The target is ketohydroxyglutarate aldolase from Nesterenkonia, and the binder is a nanobody. Residues are numbered sequentially along each chain as shown.

Target sequence: MTEQEWVVTVADVYLTHLDDVIADLESVGFRPSGVLRSLGQVTGCTSAAHASADSVRGALASVTGVTAVDAVHRYRAAPPDADIQ

Starting binder sequence: QVQLQESGGGLVQAGGSLRLSCAASGRTISTYDVGWFRQAPGKEREFVATVLARNDVVVYADFVKGRFTLSRDNAKNMVYLQMNSLKPEDTAVYYCGAIERGKNIYLEEYYDYWGQGTQVTVSS

Predicted complex (target, then binder):
Amino acid sequence: MTEQEWVVTVADVYLTHLDDVIADLESVGFRPSGVLRSLGQVTGCTSAAHASADSVRGALASVTGVTAVDAVHRYRAAPPDADIQ
Amino acid sequence: QVQLQESGGGLVQAGGSLRLSCAASGRTISTYDVGWFRQAPGKEREFVATVLARNDVVVYADFVKGRFTLSRDNAKNMVYLQMNSLKPEDTAVYYCGAIERGKNIYLEEYYDYWGQGTQVTVSS
Repeated sequence: MTEQEWVVTVADVYLTHLDDVIADLESVGFRPSGVLRSLGQVTGCTSAAHASADSVRGALASVTGVTAVDAVHRYRAAPPDADIQ
Repeated sequence: QVQLQESGGGLVQAGGSLRLSCAASGRTISTYDVGWFRQAPGKEREFVATVLARNDVVVYADFVKGRFTLSRDNAKNMVYLQMNSLKPEDTAVYYCGAIERGKNIYLEEYYDYWGQGTQVTVSS
């Protein structure tokens, strides 16, 4: 609950302005960890301390140039089968 | 060096509406985003909404749930918070604050400048 990882997809026409898109993402609490330019994607995380994951996803998706925001879900070593969808 | 002045607070009945204004001025205002926090007695100042100046993207706190609308008039350096469907729990002092671009807008400690606050009281 304290951290959520995201993959943010940026429209091709905004890739020449990616620094601006990233700055806007950072304003809404995104901390970038990687850029996949061939895919137009930026990876990073947010803290859920001040907003729900749904609200944070909405804020990220609202940034000009963003076309998709996908949550990263990690599997544990233990068998967590009851809540896998 | 940024100056912020709130106005528009007052007493309103539950279900009513109120529009807050924040007048912003100063030589460096163009590098700042302006938003709203609120503080009820005995509680911490909490994020309400902020508009990103570069592209007018607005981010709202979860409790807003579509009831408030934040807008901006760049020509006048004014930010407006239209508050509809007000509830008694919205009673608080509302503060506008200014934050540098790229800083996390949810965290009050990153806001470098604040107004004096305007009281909003919602009666049942």

Every structure here is modelled, and every verdict on binding is a prediction read from the computed interface, not a measurement.

The first step tests V59I/G102K/Y106W on the starting design, which serves as the first template. It brings a large predicted loss, so the template stands. In the template, V59 in CDR2 packs against the target's A59, while in CDR3 the backbone of G102 hydrogen-bonds to S27 and Y106 rests on V28, H50 and A51. The variant has no dependable modelled pose, so its new contacts cannot be read, and nothing shows which replacement is at fault.

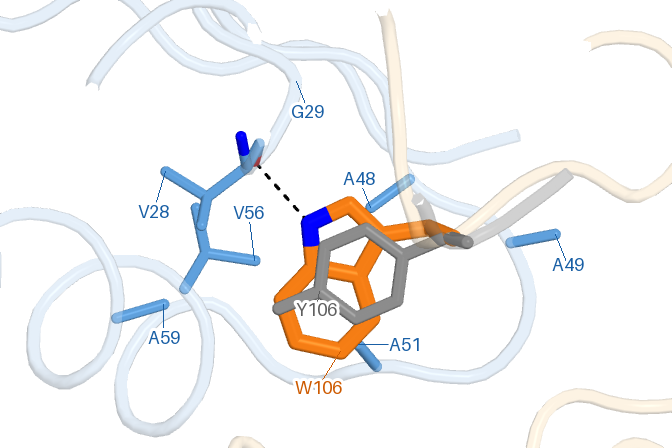
Y106W in close-up, with the old side chain in gray, the new one in orange and target residues including V28, A51 and A59 in blue. Each close-up shows one of several predicted models, with close polar atoms joined by dashes; the text follows the consensus of the predictions, so the two can differ.

The next step makes L52I/R54Y/L107S. Computed binding goes down sharply, and the template is kept. In CDR2, L52 packs on the target's S27, and R54 forms salt bridges with D20 and D24; in CDR3, L107 covers H50. The variant's pose is unreliable. One likely reason is that tyrosine lacks the positive charge that arginine offers to the two aspartates.

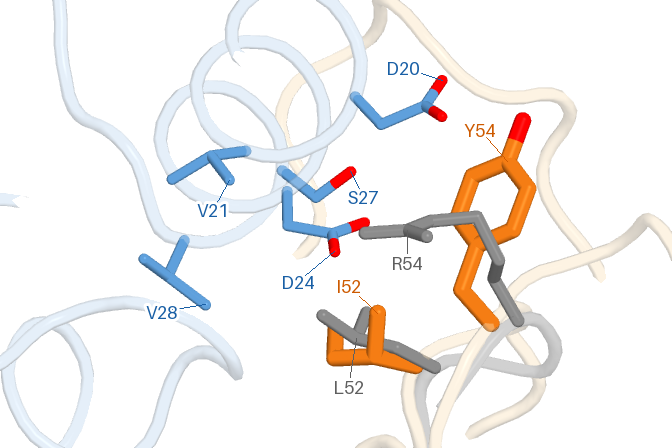
R54Y and L52I, with the variant laid onto the template's pose, near target residues D20, D24, S27 and V28.

D33W/L52M/N55A comes next, and it is a poorer predicted binder, by a plain margin; the template is unchanged. W33, in CDR1, now packs on the target's S27, which D33 only grazed. M52 moves from S27 to V28. N55 had hydrogen-bonded to D24 and packed on T64, but A55 hardly meets T64. Elsewhere, D62 loses its hydrogen bond to S52, and Y106 its packing on A51. Alanine's small side chain probably leaves too little contact at T64.

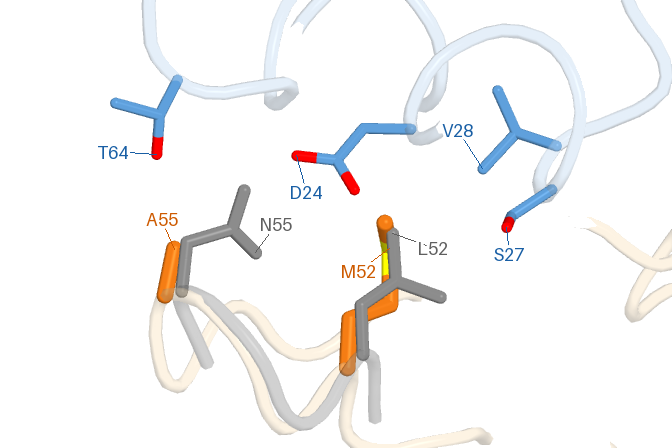
L52M and N55A beside target residues D24, S27, V28 and T64.

The following step pairs G102K/L107N in CDR3. It is expected to reduce affinity, again plainly, and is not adopted. K102 gains a salt bridge with the target's D24, but its backbone hydrogen bond to S27 goes, and N107 has no lasting contact where L107 covered H50. The binder also shifts: L52 reaches V28, and N55 and D62 find new hydrogen bonds, while R54 leaves D20, N55 loses D24 and V59 leaves A59. Polar asparagine is probably a weak substitute for leucine's greasy surface.

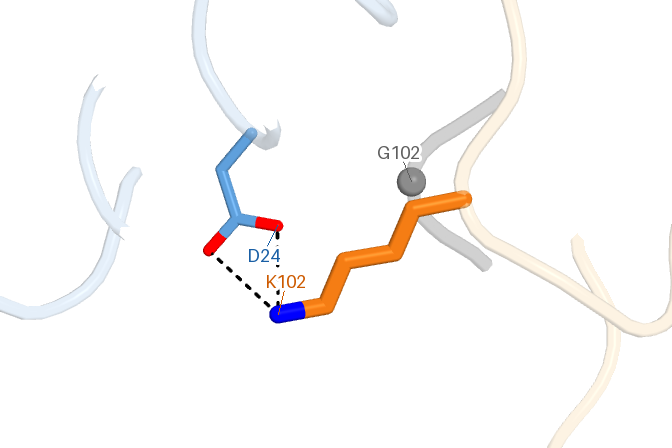
G102K beside target residue D24, with the old binder laid onto the new pose.

Now G102T/I105L/L107I, all in CDR3, are tried on the same template. The result is a large predicted loss, and none is kept. I105 pairs backbone to backbone with the target's S27 and packs on S27 and V28; G102 also bonds to S27 through its backbone, and L107 sits on H50. With no trustworthy pose for the variant, the contacts do not explain the drop.

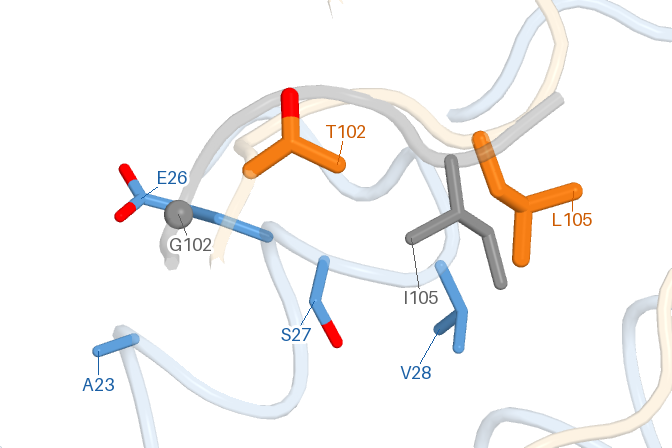
I105L and G102T near target residues A23, E26, S27 and V28.

K103N/N104A/I105L follows, also in CDR3. It is predicted to diminish binding greatly, so the template remains. K103 merely skims the target's E26 and S27, N104 packs on G29, and I105 holds S27 and V28. The variant does not settle into a clear pose, and the three effects cannot be separated.

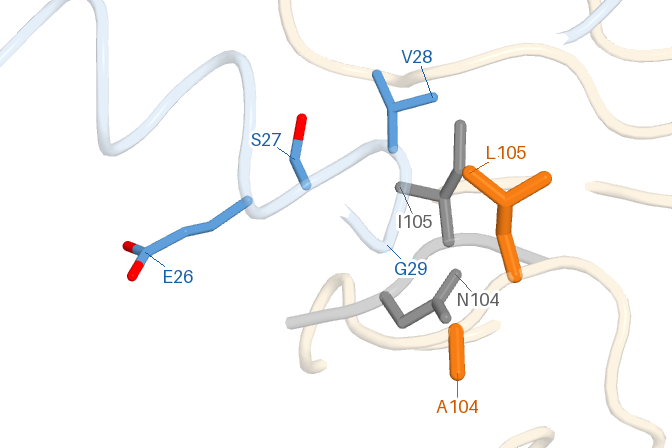
I105L and N104A near target residues E26, S27, V28 and G29.

The next step combines R54K/I105L. It is a better predicted binder, by a plain margin, and becomes the new template with K54 and L105. K54 keeps a salt bridge with the target's D20, though R54's link to D24 and packing on D20 are gone. L105 repeats I105's contacts with S27 and V28. Both replacements preserve the character of the old side chain, positive at 54 and greasy at 105, but the contacts do not show where the gain comes from.

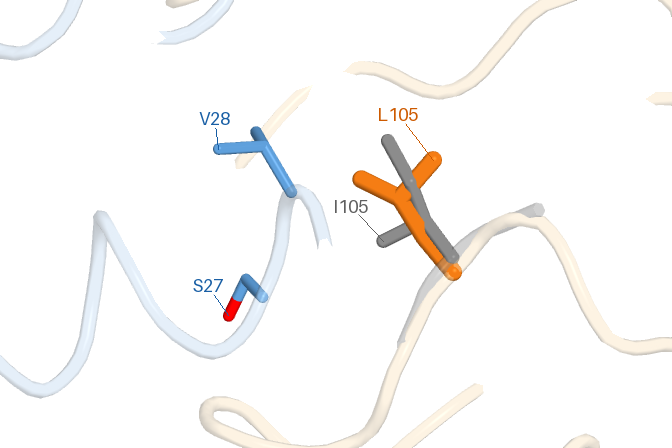
I105L beside target residues S27 and V28.

On this template, G102Y/L105F/Y106F is tried in CDR3. Computed binding falls steeply, and the template holds. G102 and L105 both bond to the target's S27 through their backbones, L105 also packs on V28, and Y106 lies over V28, H50 and A51. The variant's pose is uncertain. Phenylalanine may simply be too bulky at 105, though its neighbors changed too.

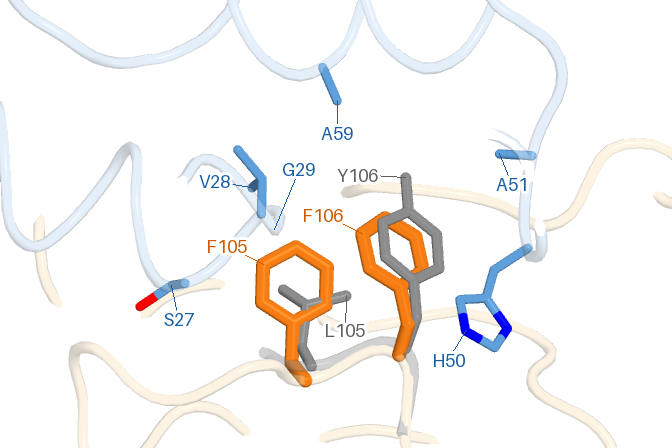
Y106F and L105F, with the variant laid onto the template's pose, near target residues S27, V28, H50 and A51.

R101K/Y106H/L107T comes next, again in CDR3. A large loss is predicted, and nothing carries forward. R101 forms salt bridges with the target's D20 and D24, hydrogen-bonds to the backbone of D20 and packs on A23; Y106 and L107 meet at H50. No reliable pose emerges. Lysine keeps the positive charge but has fewer hydrogen-bonding groups than arginine, which may matter at a residue with so many roles.

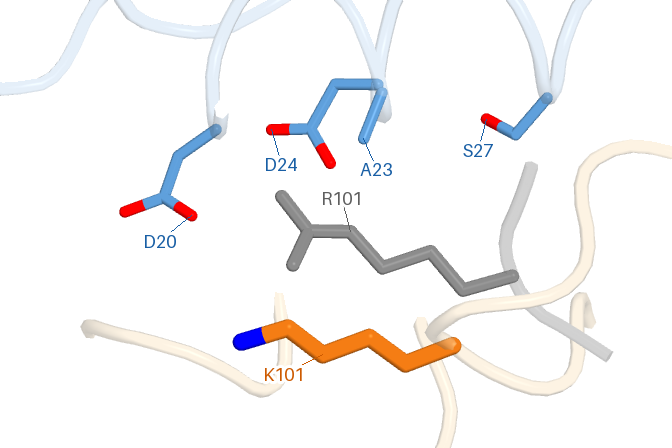
R101K near target residues D20, A23, D24 and S27.

The step after that joins N55T/Y106W. It is expected to reduce affinity strongly, so the template stays. Here the binder visibly relocates. T55 packs on the target's S62 instead of bonding to D24, and W106 leaves V28 and H50 for G29, T46, S47 and V56, with a hydrogen bond to the backbone of S47. L52, V59 and Y60 gain contacts, but K54 loses its salt bridge with D20, V57 its packing on S62, and R101 its hydrogen bond to D20's backbone. Weaker charge pairing with D20 is a plausible cause.

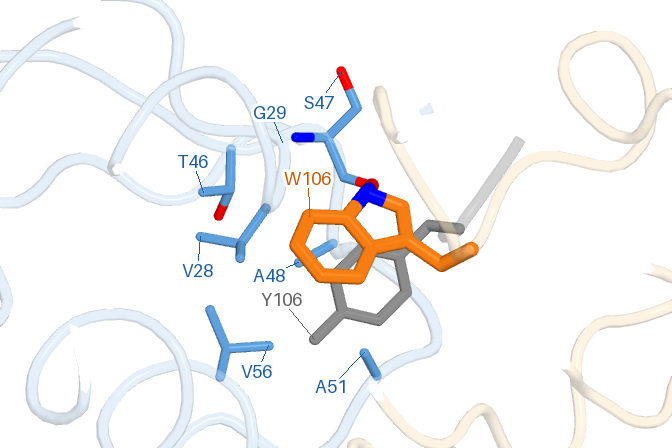
Y106W, with the old binder laid onto the new pose, near target residues V28, T46, S47 and V56.

Another step makes L52F/R101K. It is a much poorer predicted binder, and the template is untouched. L52 now packs on the target's D24, while R101 grips D20 and D24 as before. The variant's pose cannot be trusted. Lysine's simpler side chain may again fall short of arginine's, but F52 could equally be responsible.

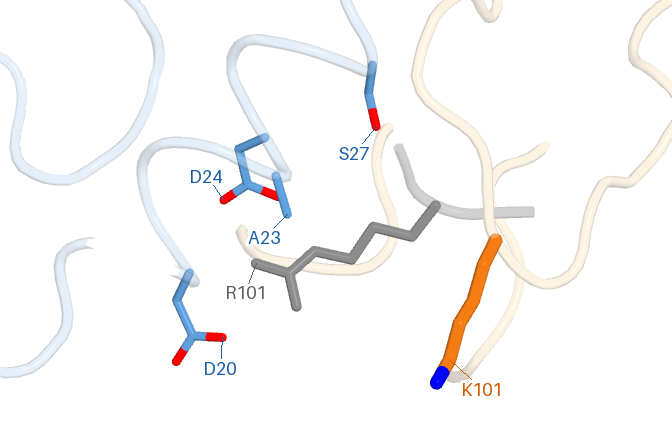
R101K, with the variant laid onto the template's pose, near target residues D20, A23, D24 and S27.

G102R/Y106F is the next pair. It is predicted to diminish binding by a large margin, and neither replacement is kept. G102 supplies the backbone bond to the target's S27, and Y106 the packing on V28, H50 and A51; the variant offers no firm pose to compare. Phenylalanine keeps the ring but drops tyrosine's polar hydroxyl, a possible cost, though the arginine beside it is not ruled out.

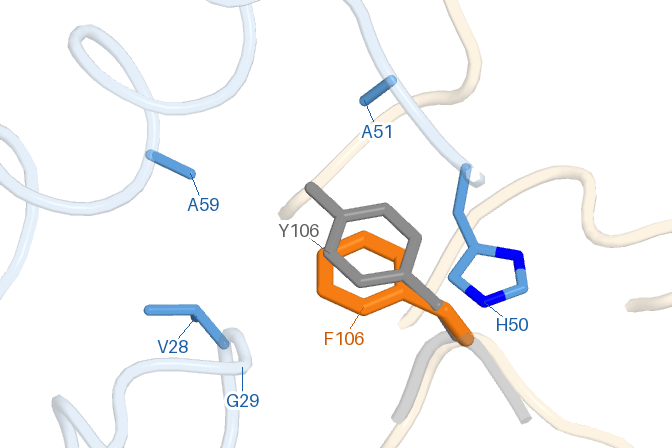
Y106F, with the variant laid onto the template's pose, near target residues V28, H50, A51 and A59.

Next comes D33Q/L52Y/L107G, spread over the three CDRs. The outcome is a large predicted loss, with no change of template. D33 only brushes the target's S27, L52 packs on D24 and L107 covers H50. The modelled pose is not dependable. Glycine has no side chain to put over H50, which probably hurts, but the other two replacements may contribute.

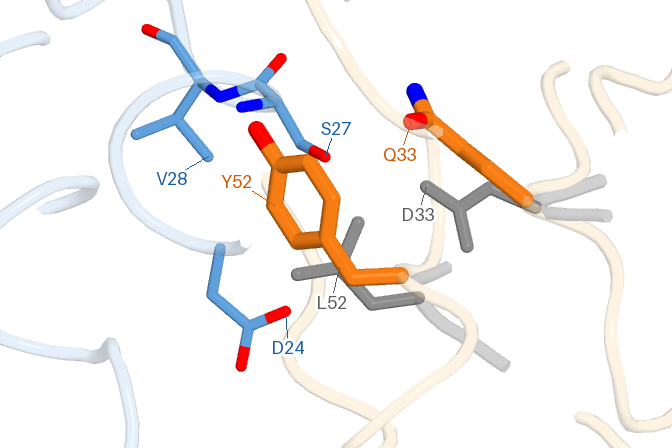
L52Y and D33Q, with the variant laid onto the template's pose, near target residues D24, S27 and V28.

G102N/K103R/N104Y then alters three neighbors in CDR3. Computed binding goes down by a wide margin, and the template persists. G102's backbone bonds to the target's S27, K103 lies at the edge of E26 and S27, and N104 packs on G29. The variant's placement is unclear. Tyrosine may be too large for asparagine's place, but the contacts cannot confirm it.

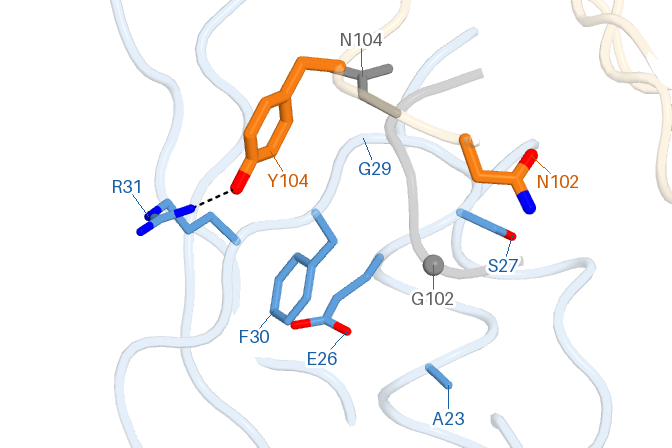
N104Y and G102N near target residues A23, E26, S27 and G29.

The next step makes D33N/K54R/N55T. A plain gain is predicted, and all three enter the template. N33 hydrogen-bonds to the target's S27, which D33 barely reached. R54, restored to the starting residue, packs on D20 and forms a salt bridge with D24, where K54 had paired with D20. T55 gives up the hydrogen bond to D24 and packs on T64. The new bond at S27 may help, but the three effects are not isolated.

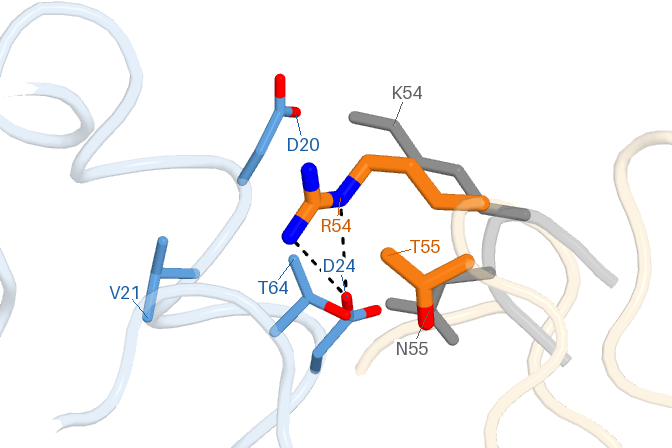
K54R and N55T near target residues D20, V21, D24 and T64.

G102K/N104K/Y106V is tried next in CDR3. It is a far poorer predicted binder, so the template remains as it was. G102 bonds to the target's S27, N104 packs on G29, and Y106 spans V28, H50 and A51. The variant lacks a convincing pose. Small, non-aromatic valine probably cannot cover the surface tyrosine does, though the two lysines are also suspects.

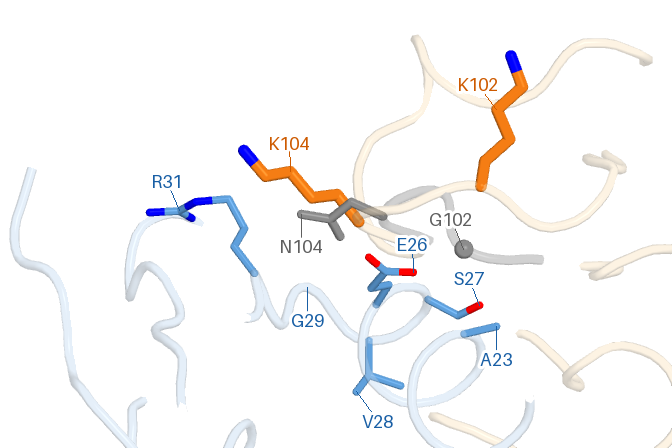
G102K and N104K, with the variant laid onto the template's pose, near target residues E26, S27, G29 and R31.

The following step makes G102K/L105I/Y106W. It is predicted to boost binding, by a plain margin, and all three join the template. K102 keeps the backbone bond to the target's S27 and adds packing on A23 and E26. I105, the starting residue again, matches L105's contacts. W106 keeps Y106's hold on V28, H50 and A51, adds A59 and hydrogen-bonds to the backbone of V28. R54 and T55 also gain hydrogen bonds at T64. Tryptophan's larger aromatic surface likely helps in this setting.

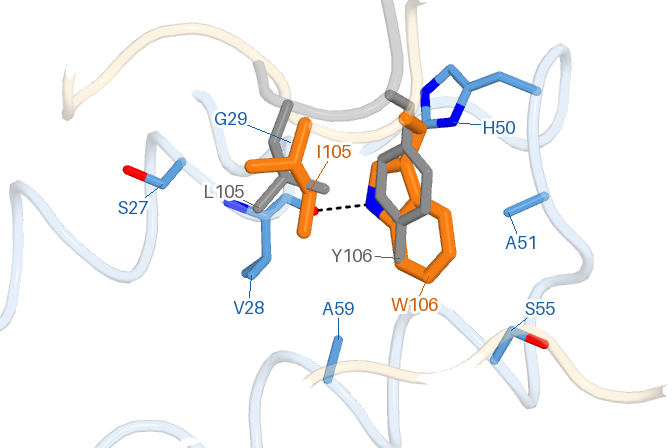
Y106W and L105I near target residues S27, V28, H50, A51 and A59.

R54N/R101K/N104E is tested on that template. It is expected to reduce affinity greatly and is rejected. N54 and K101 keep no steady contact with the target, and E104 stays on G29 while gaining a salt bridge with the target's R31. The pose shifts: L52 and V57 find A59, but N33 loses S27, and T55 its hydrogen bond to T64. The loss of charge pairing with D20 and D24 probably outweighs the new bridge at R31.

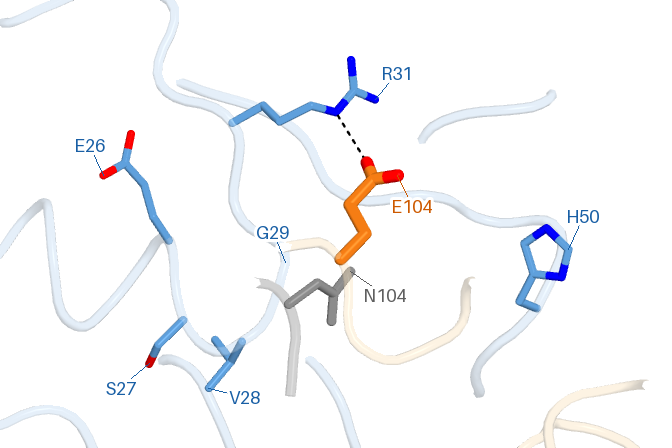
N104E near target residues S27, G29, R31 and H50.

The best design overall is therefore the template carrying K102, I105 and W106. It differs from the start by D33N/N55T/G102K/Y106W, and its predicted improvement over the start is large.

Best binder sequence: QVQLQESGGGLVQAGGSLRLSCAASGRTISTYNVGWFRQAPGKEREFVATVLARTDVVVYADFVKGRFTLSRDNAKNMVYLQMNSLKPEDTAVYYCGAIERKKNIWLEEYYDYWGQGTQVTVSS

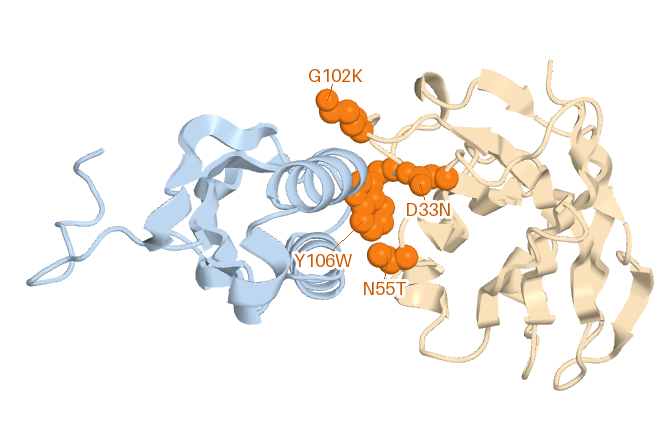
The whole final complex, with the target in pale blue, the binder in pale orange and the side chains that differ from the start as orange spheres.

What this target wants, as far as the predictions go, is positive charge facing its acidic helix. Binder position 54 favors arginine or lysine against D20 and D24, and 101 favors arginine; lysine there fails each time, though always in company. Position 105 favors isoleucine or leucine on S27 and V28, and 107 favors leucine over H50, since every substitute tried there comes with a loss.

Position 106 favors a broad aromatic with a polar group: tyrosine serves, and tryptophan does better only in the right surroundings, having also appeared in losing combinations. The same caution applies to lysine at 102 and threonine at 55. Asparagine suits 33, where it bonds to S27, and 104, where it packs on G29. Leucine at 52 and valine at 59 are best left alone, on thinner evidence.

The predictions advise against removing positive charge at 54, putting small or polar side chains at 107, and trimming 106 to valine or phenylalanine. Because replacements always came together, these are leanings, not proofs.